The binder covers a surface of HisH, a subunit of imidazole glycerol phosphate synthase from Exiguobacterium sibiricum, that is built largely from loops. Glycines and hydrophobic side chains lie there among charged residues.

Target sequence: MIAIVDYGVGNIANIERALKELGEAVIVTSDLELLGQAEALVLPGVGAYAPAMARLEETGLIEFLQEQATKKPFLGICLGMQLLFESSDEDGQTEGLGILPGTVEKLPSDVRLPHMGWHQLKNHGEAVYFVHSYGAVCDPDWIVDSVEYGRLVPAIVQKDLVTGMQFHPEKSGEVGLKLLKEWRETTCNSTQQSI

Starting minibinder, 89 residues: MSLEEVLLALFRRMGVSEEEIAEFGDFFLAALLKFLREIEDRPGVENVPDLSEEEFMEYVEAFAFVSFEDQHEEAFKEAMRGYWRQLRQ

The predicted pose of the binder on its target:
């Protein structure tokens, strides 16, 4: 069972539908016990960084998610990926979950913002749908895939059990579903290596 | 009508419960306001009404695509077009 973390943000229905289309059992919850019992967690979001962190604090999720990210597969999508990092310069300086090393910074001012539309992933070679004005700055060792938009923009990051996708796999058609399936197969197989 | 009033009216037409509006409405408004501010940060744009309707709706379409299920995207886009036209009057 996959649990989508419900901290009072939109876009959950699209992500739930995409995971169910892959054959996953899905629950949407803020209940810490149910989140703790899930095999994997998905942190969604569309919106502003500071309000999202405030919602996570208000629902008592910050320390819990930090702990859970060390124990099971954890996927952040779009805003949810950005929240995984240590901080964002959106609206000044806002502290994030600090699950992944690195920061979130506004994309270069000499490109059209938001970065929006279908863009081809450098390594995967297929197009996915982006809409964001901020992007990660992190160790290249964790960058699984990227796009070029004013600078190298991390599109997929992975470190240990934690994965981030800056684009919207739930709105990226067959390619998006394929990437979600690959995430599920790859990270879940890795966590079941015992014995 | 203010943007908040436009969004509240839209959510009610979509059948969103008053409880859901109370829980998510402020966050969604903040998300949309952030999105609109980022458009204004690009060179040559000082205010959203300075965009042509076609250009404004290009941004609205991108936001709608990731924020709503398919059946609600058109209602949102229509509401935002009406809002933009009010600003231009």
């Amino acid at each position: 069972m996959i649990a989508i973390v419900d901290y009072g943000v939109g876009n959950i229905a699209n992500i739930e539908r995409a995971l169910k289309e892959l054959g996953e059992a899905v629950i949407v919850t803020s209940d810490l016990e149910l989140l703790g019992q899930a095999e994997a967690l998905v942190l969604p979001g569309v919106g502003a960084y500071a309000p999202a962190m405030a919602r996570l604090e208000e629902t008592g999720l910050i320390e819990f998610l930090q702990e859970q990210a060390t124990k099971k597969p954890f996927l952040g999508i779009c805003l949810g990926m950005q929240l995984l990092f240590e901080s964002s310069d959106e609206d000044g300086q806002t502290e994030g979950l600090g699950i992944l090393p690195g920061t979130v910074e506004k994309l270069p001012s000499d490109v059209r913002l938001p970065h929006m539309g279908w863009h081809q992933l450098k390594n995967h070679g297929e197009a996915v749908y982006f809409v964001h004005s901020y992007g990660a700055v992190c160790d290249p060792d964790w960058i699984v895939d990227s796009v070029e938009y004013g600078r190298l923009v991390p599109a997929i990051v992975q470190k240990d059990l934690v994965t981030g996708m800056q684009f919207h796999p739930e709105k990226s058609g067959e390619v998006g579903l394929k990437l979600l399936k690959e995430w599920r197969e790859t990270t879940c197989n890795s966590t079941q290596q015992s014995i | 009508m203010s943007l908040e009033e436009v969004l509240l009216a839209l959510f009610r037409r979509m059948g969103v419960s008053e409880e859901e509006i109370a829980e998510f409405g402020d966050f969604f408004l903040a998300a949309l306001l952030k999105f609109l501010r980022e458009i204004e940060d690009r060179p040559g744009v000082e205010n959203v009404p300075d965009l042509s309707e076609e250009e404004f709706m290009e941004y609205v379409e991108a936001f709608a695509f990731v924020s709503f299920e398919d059946q609600h995207e058109e209602a949102f886009k229509e509401a935002m077009r009406g809002y933009w036209r009010q600003l231009r009057q």

Every structure and every verdict on binding here comes from computation, not experiment.

Two binder helices make most of the contacts. On helix 2, F27 lies against target V9, P51, A52 and R55, while K34 pairs with target E90. On helix 3, Y59 covers target P114 and M116, and V66 nestles among target V46, Y129, V131 and H168. All mutations are in the binder, and each mutant is built on and compared with the reference, the best design so far.

F27D+E38Y+E58M ranks far worse than the start. It replaces the F27 ring, the glutamate hydrogen-bonded to target S133 and the glutamate paired with target R112. The model cannot place this mutant reliably, so its contacts offer no explanation.

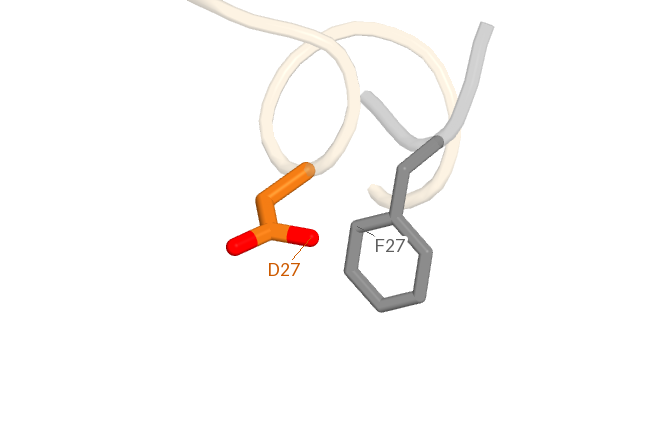
F27D, with the old binder overlaid on the new pose: old side chains are gray, new ones orange and target residues blue, though none is near enough to appear here. The close-ups each come from a single predicted structure, whose polar contacts are dashed; a bond that most other predictions lack is treated as absent in the text.

F27W+D41E+E69T is predicted to be damaging. Tryptophan adds a hydrogen bond to the backbone of target G8 but leaves target R55, and binder E23, F24 and A31 lose contacts, perhaps displaced by the larger ring. E41 keeps the salt bridge to target K106, while T69 only grazes target A13.

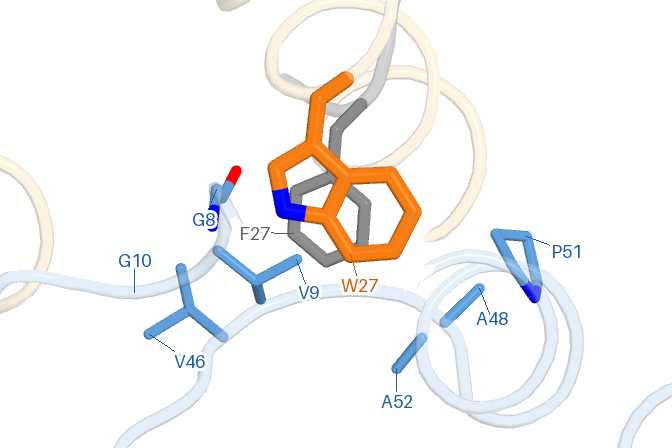
F27W among target residues including G8, V9, P51 and A52.

F24R+R42N ranks far better and becomes the reference. R24 keeps the contact with target G8 and adds a salt bridge to target D6. In the loop after helix 2, N42 removes a positive charge from beside target R112 and hydrogen-bonds to the backbone of target L113. Both changes plausibly improve the charge match, but their contributions cannot be separated.

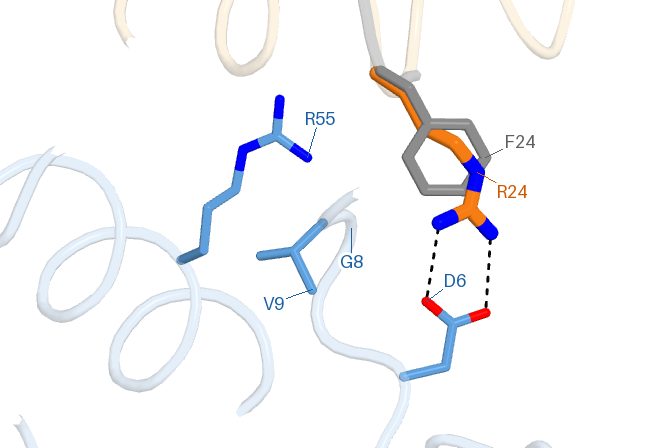
F24R beside target D6, G8, V9 and R55.

By the model, Y59D+S67Y is far less likely to bind. D59 forms a salt bridge with target R112 but gives up the ring's packing against target P114. Y67 brings bulk against target G10 and V46, where serine made little contact. Lost aromatic packing or new crowding may outweigh the added charge pair.

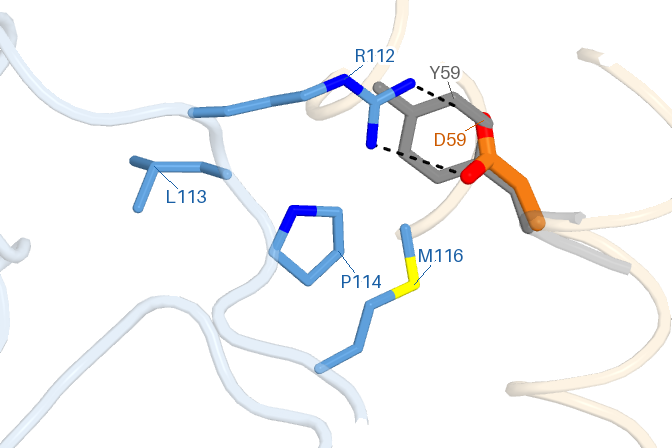
Y59D with target R112, L113, P114 and M116.

I39Y+N42I+V66L ranks far worse. Neither Y39 nor I42 holds a steady contact, so the bond to target L113 disappears. L66 still meets target V46 and V131 but loses N11, Y129 and H168. The whole binder shifts, suggesting that the larger side chains do not fit the original pose.

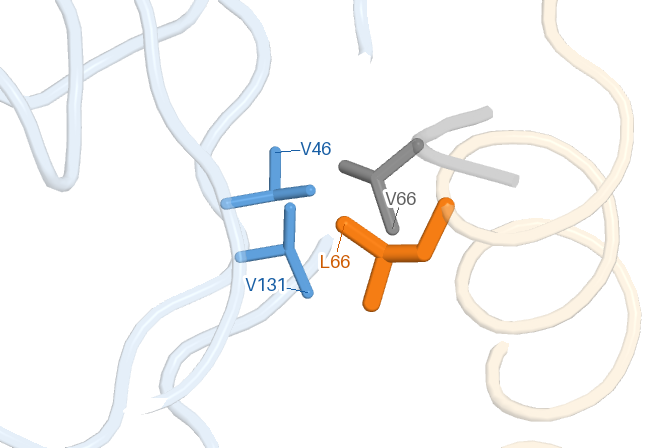
V66L near target V46 and V131, with the old binder overlaid on the new pose.

V6M+E23Y+D70P is predicted to be slightly advantageous and is carried forward. Y23 retains the main-chain bond to target R55, and it also rests against target D6 and G8 and hydrogen-bonds to their backbone. These additions may offset the salt bridge to target K171 that P70 gives up. Binder position 6 makes no lasting contact either way.

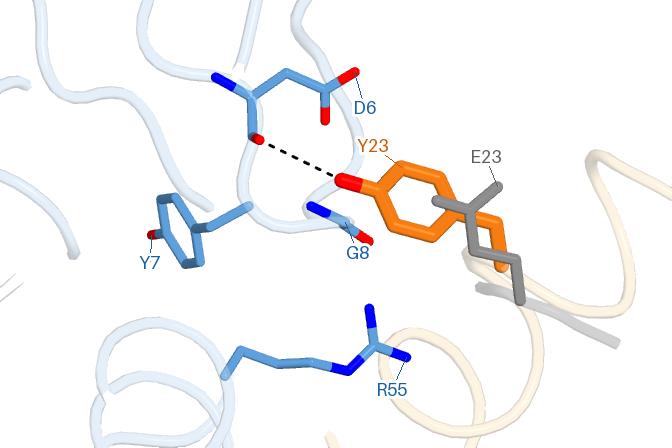
E23Y with target D6, Y7, G8 and R55.

Y23Q+K34L is predicted to be severely damaging. Glutamine loses the tyrosine's hold on target D6 and G8. Leucine keeps target A48 but no longer reaches target E90 or Y134, so helix 2 loses contacts in two places.

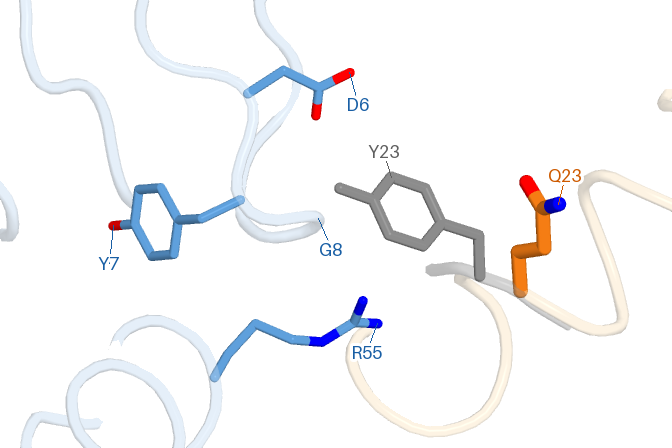
Y23Q beside target D6, Y7, G8 and R55.

Y23Q+R37G+S67I also ranks far worse. Q23 sheds the same contacts, and G37 loses a salt bridge to target D91, although I67 gains contacts with target N11 and V46. The shared Y23Q is a natural suspect, but neither mutant isolates it.

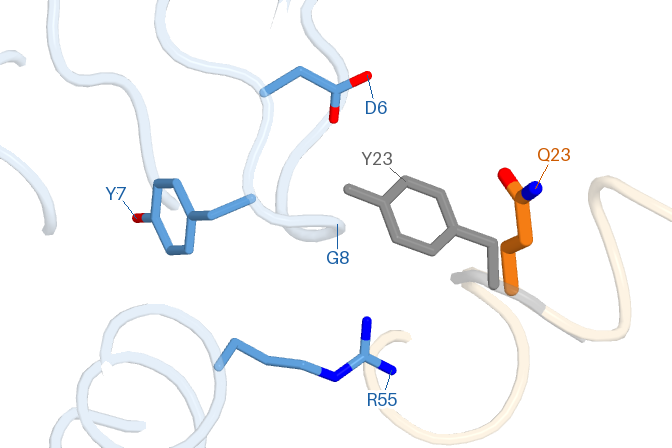
Y23Q in this mutant, with target D6, Y7, G8 and R55.

A31G+E38D+P49G ranks slightly better and is the new reference. The shorter D38 preserves the hydrogen bond to target S133, G31 has less contact with target G47 than alanine had, and binder position 49 stays unengaged. The contacts do not explain this small gain.

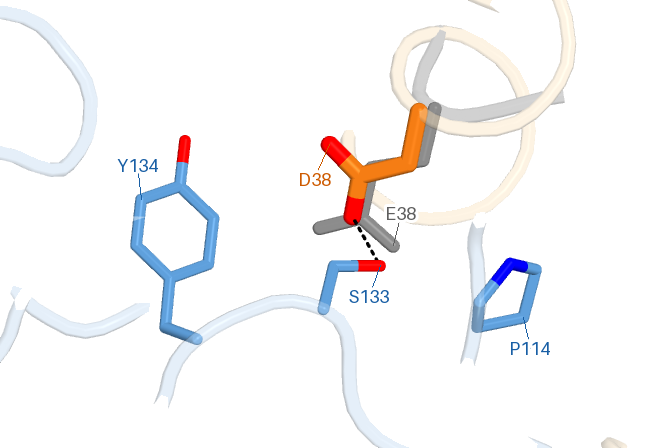
E38D with target P114, S133 and Y134.

With Y23R+L29F+A30I, the model finds binding slightly less likely. R23 trades the ring's packing and hydrogen bonds for a salt bridge to target D6, which may be partial compensation. I30 touches target P51 as alanine did, and F29 has no stable partner on the target.

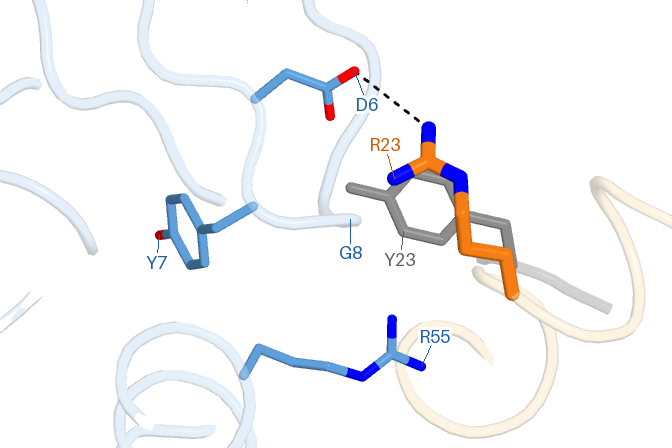
Y23R near target D6, Y7, G8 and R55.

R24Q+F27I+E69Y ranks worse. Neutral Q24 loses the salt bridge to target D6 and the bond to the backbone of target V9. Of the broad patch under F27, isoleucine retains only target R55. Y69 lies against target R17 but cannot pair with its charge as glutamate did. Any of these losses could contribute.

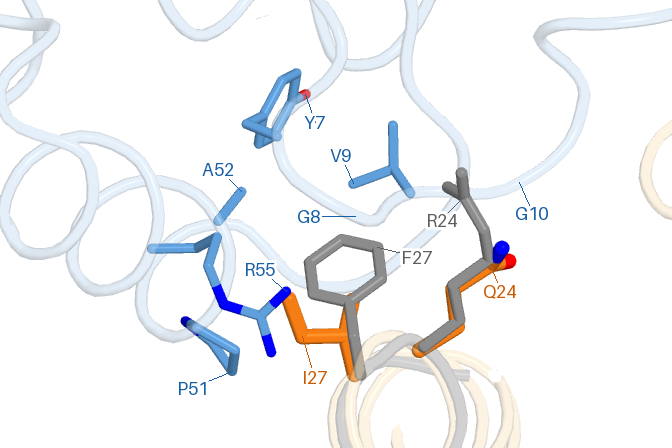
F27I and R24Q among target residues including G8, V9, P51, A52 and R55.

Y23L+R24I+F65R is predicted to be damaging. The two aliphatic residues abandon the polar contacts with the target loop from D6 to V9. R65 still lies along target Y129 and K171, as phenylalanine did, so helix 2 seems the likelier source of the loss.

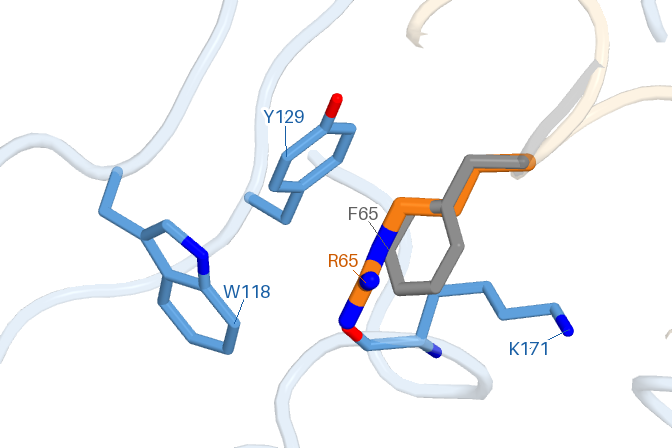
F65R with target W118, Y129 and K171.

K34H+R37K is predicted to be tolerated, and the reference stays. Histidine exchanges the salt bridge with target E90 for a hydrogen bond to target D91 while staying against target A48 and E90. R37 only brushes target D91 in this reference, so there may be little to lose, even though K37 sits near the like charge of target K106.

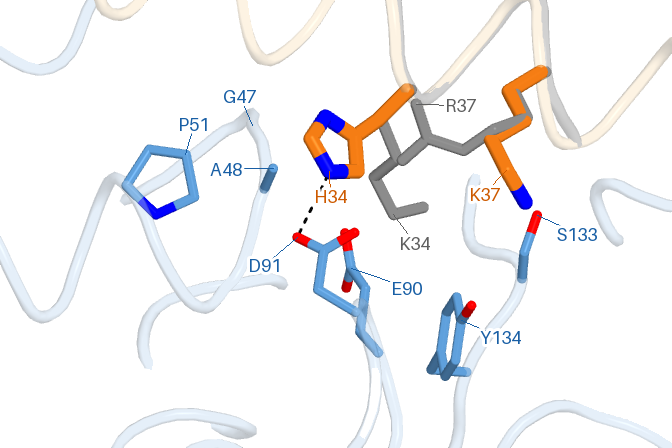
K34H and R37K among target residues including A48, E90, D91 and Y134.

K34Q+N42W is far less likely to bind, by the model. Q34 loses the salt bridge to target E90 and most of its packing. W42 keeps a hydrogen bond to the backbone of target L113 but no longer packs against that residue. Binder Y23 and F27 also lose contacts, hinting at a disturbance along helix 2.

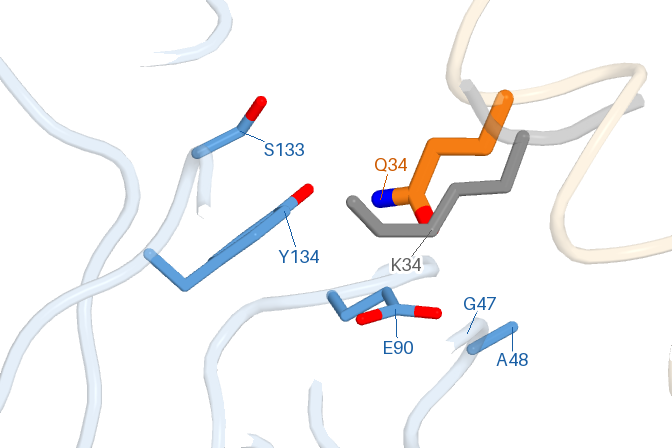
K34Q with target G47, A48, E90, S133 and Y134.

E4R+Y23F ranks about level with the reference and is not kept. Binder position 4 has no steady contact before or after. F23 lacks the hydroxyl and its hydrogen bonds but settles against target Y7 and G8, which suggests that the ring matters more than the hydroxyl.

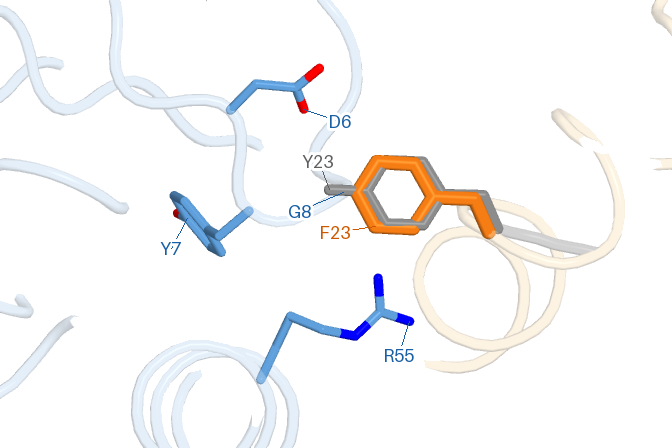
Y23F beside target D6, Y7, G8 and R55.

Y23R+K34Q+P70E is predicted to be tolerated, leaving the reference unchanged. R23 takes over the salt bridge to target D6 from binder R24, Q34 touches target E90 without a charge pair, and E70 finds no steady partner. Since K34Q is accommodated here, N42W looks the likelier cause of the drop with K34Q+N42W, though the accompanying mutations differ.

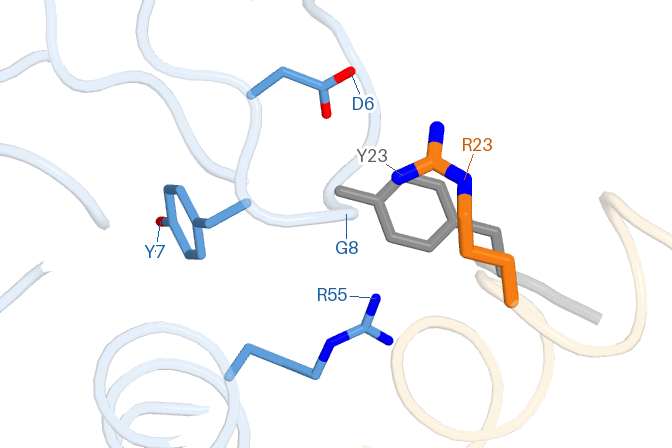
Y23R in this mutant, with target D6, Y7, G8 and R55.

The best design overall carries V6M+E23Y+F24R+A31G+E38D+R42N+P49G+D70P. It ranks far better than the start, and its interface is predicted with confidence.

Final sequence: MSLEEMLLALFRRMGVSEEEIAYRGDFFLAGLLKFLRDIEDNPGVENVGDLSEEEFMEYVEAFAFVSFEPQHEEAFKEAMRGYWRQLRQ

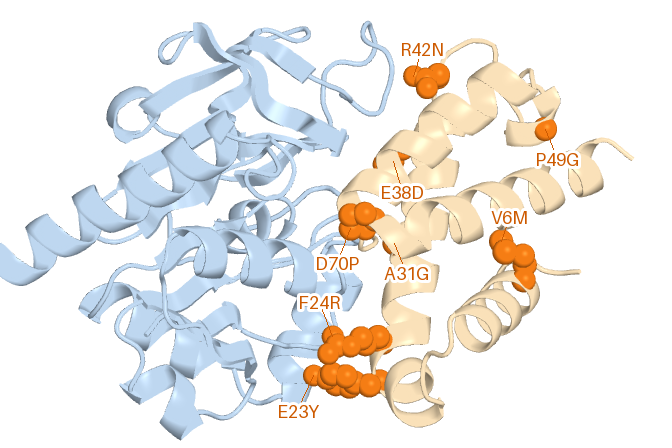
The final complex, with the target pale blue, the binder pale orange and side chains that differ from the start as orange spheres.

The predictions favor a binder that grips the target loop from D6 to V9 with an aromatic ring at position 23 and arginine at 24, while phenylalanine at 27 spreads over target V9, P51 and A52. Arginine at 23 is a near substitute, whereas glutamine and leucine appear only in lower-ranked mutants. Further along, they favor a polar side chain at 34 facing target E90, an acidic one at 38 for target S133, and a small, neutral hydrogen-bonding residue at 42 beside target R112 and L113. On helix 3, the best designs keep tyrosine at 59 and the compact valine at 66.

The changes to avoid are bulky hydrophobic residues at 42, aspartate in place of the rings at 27 or 59, and extra bulk at 66 or 67. Each warning is an inference from mutations made in combination.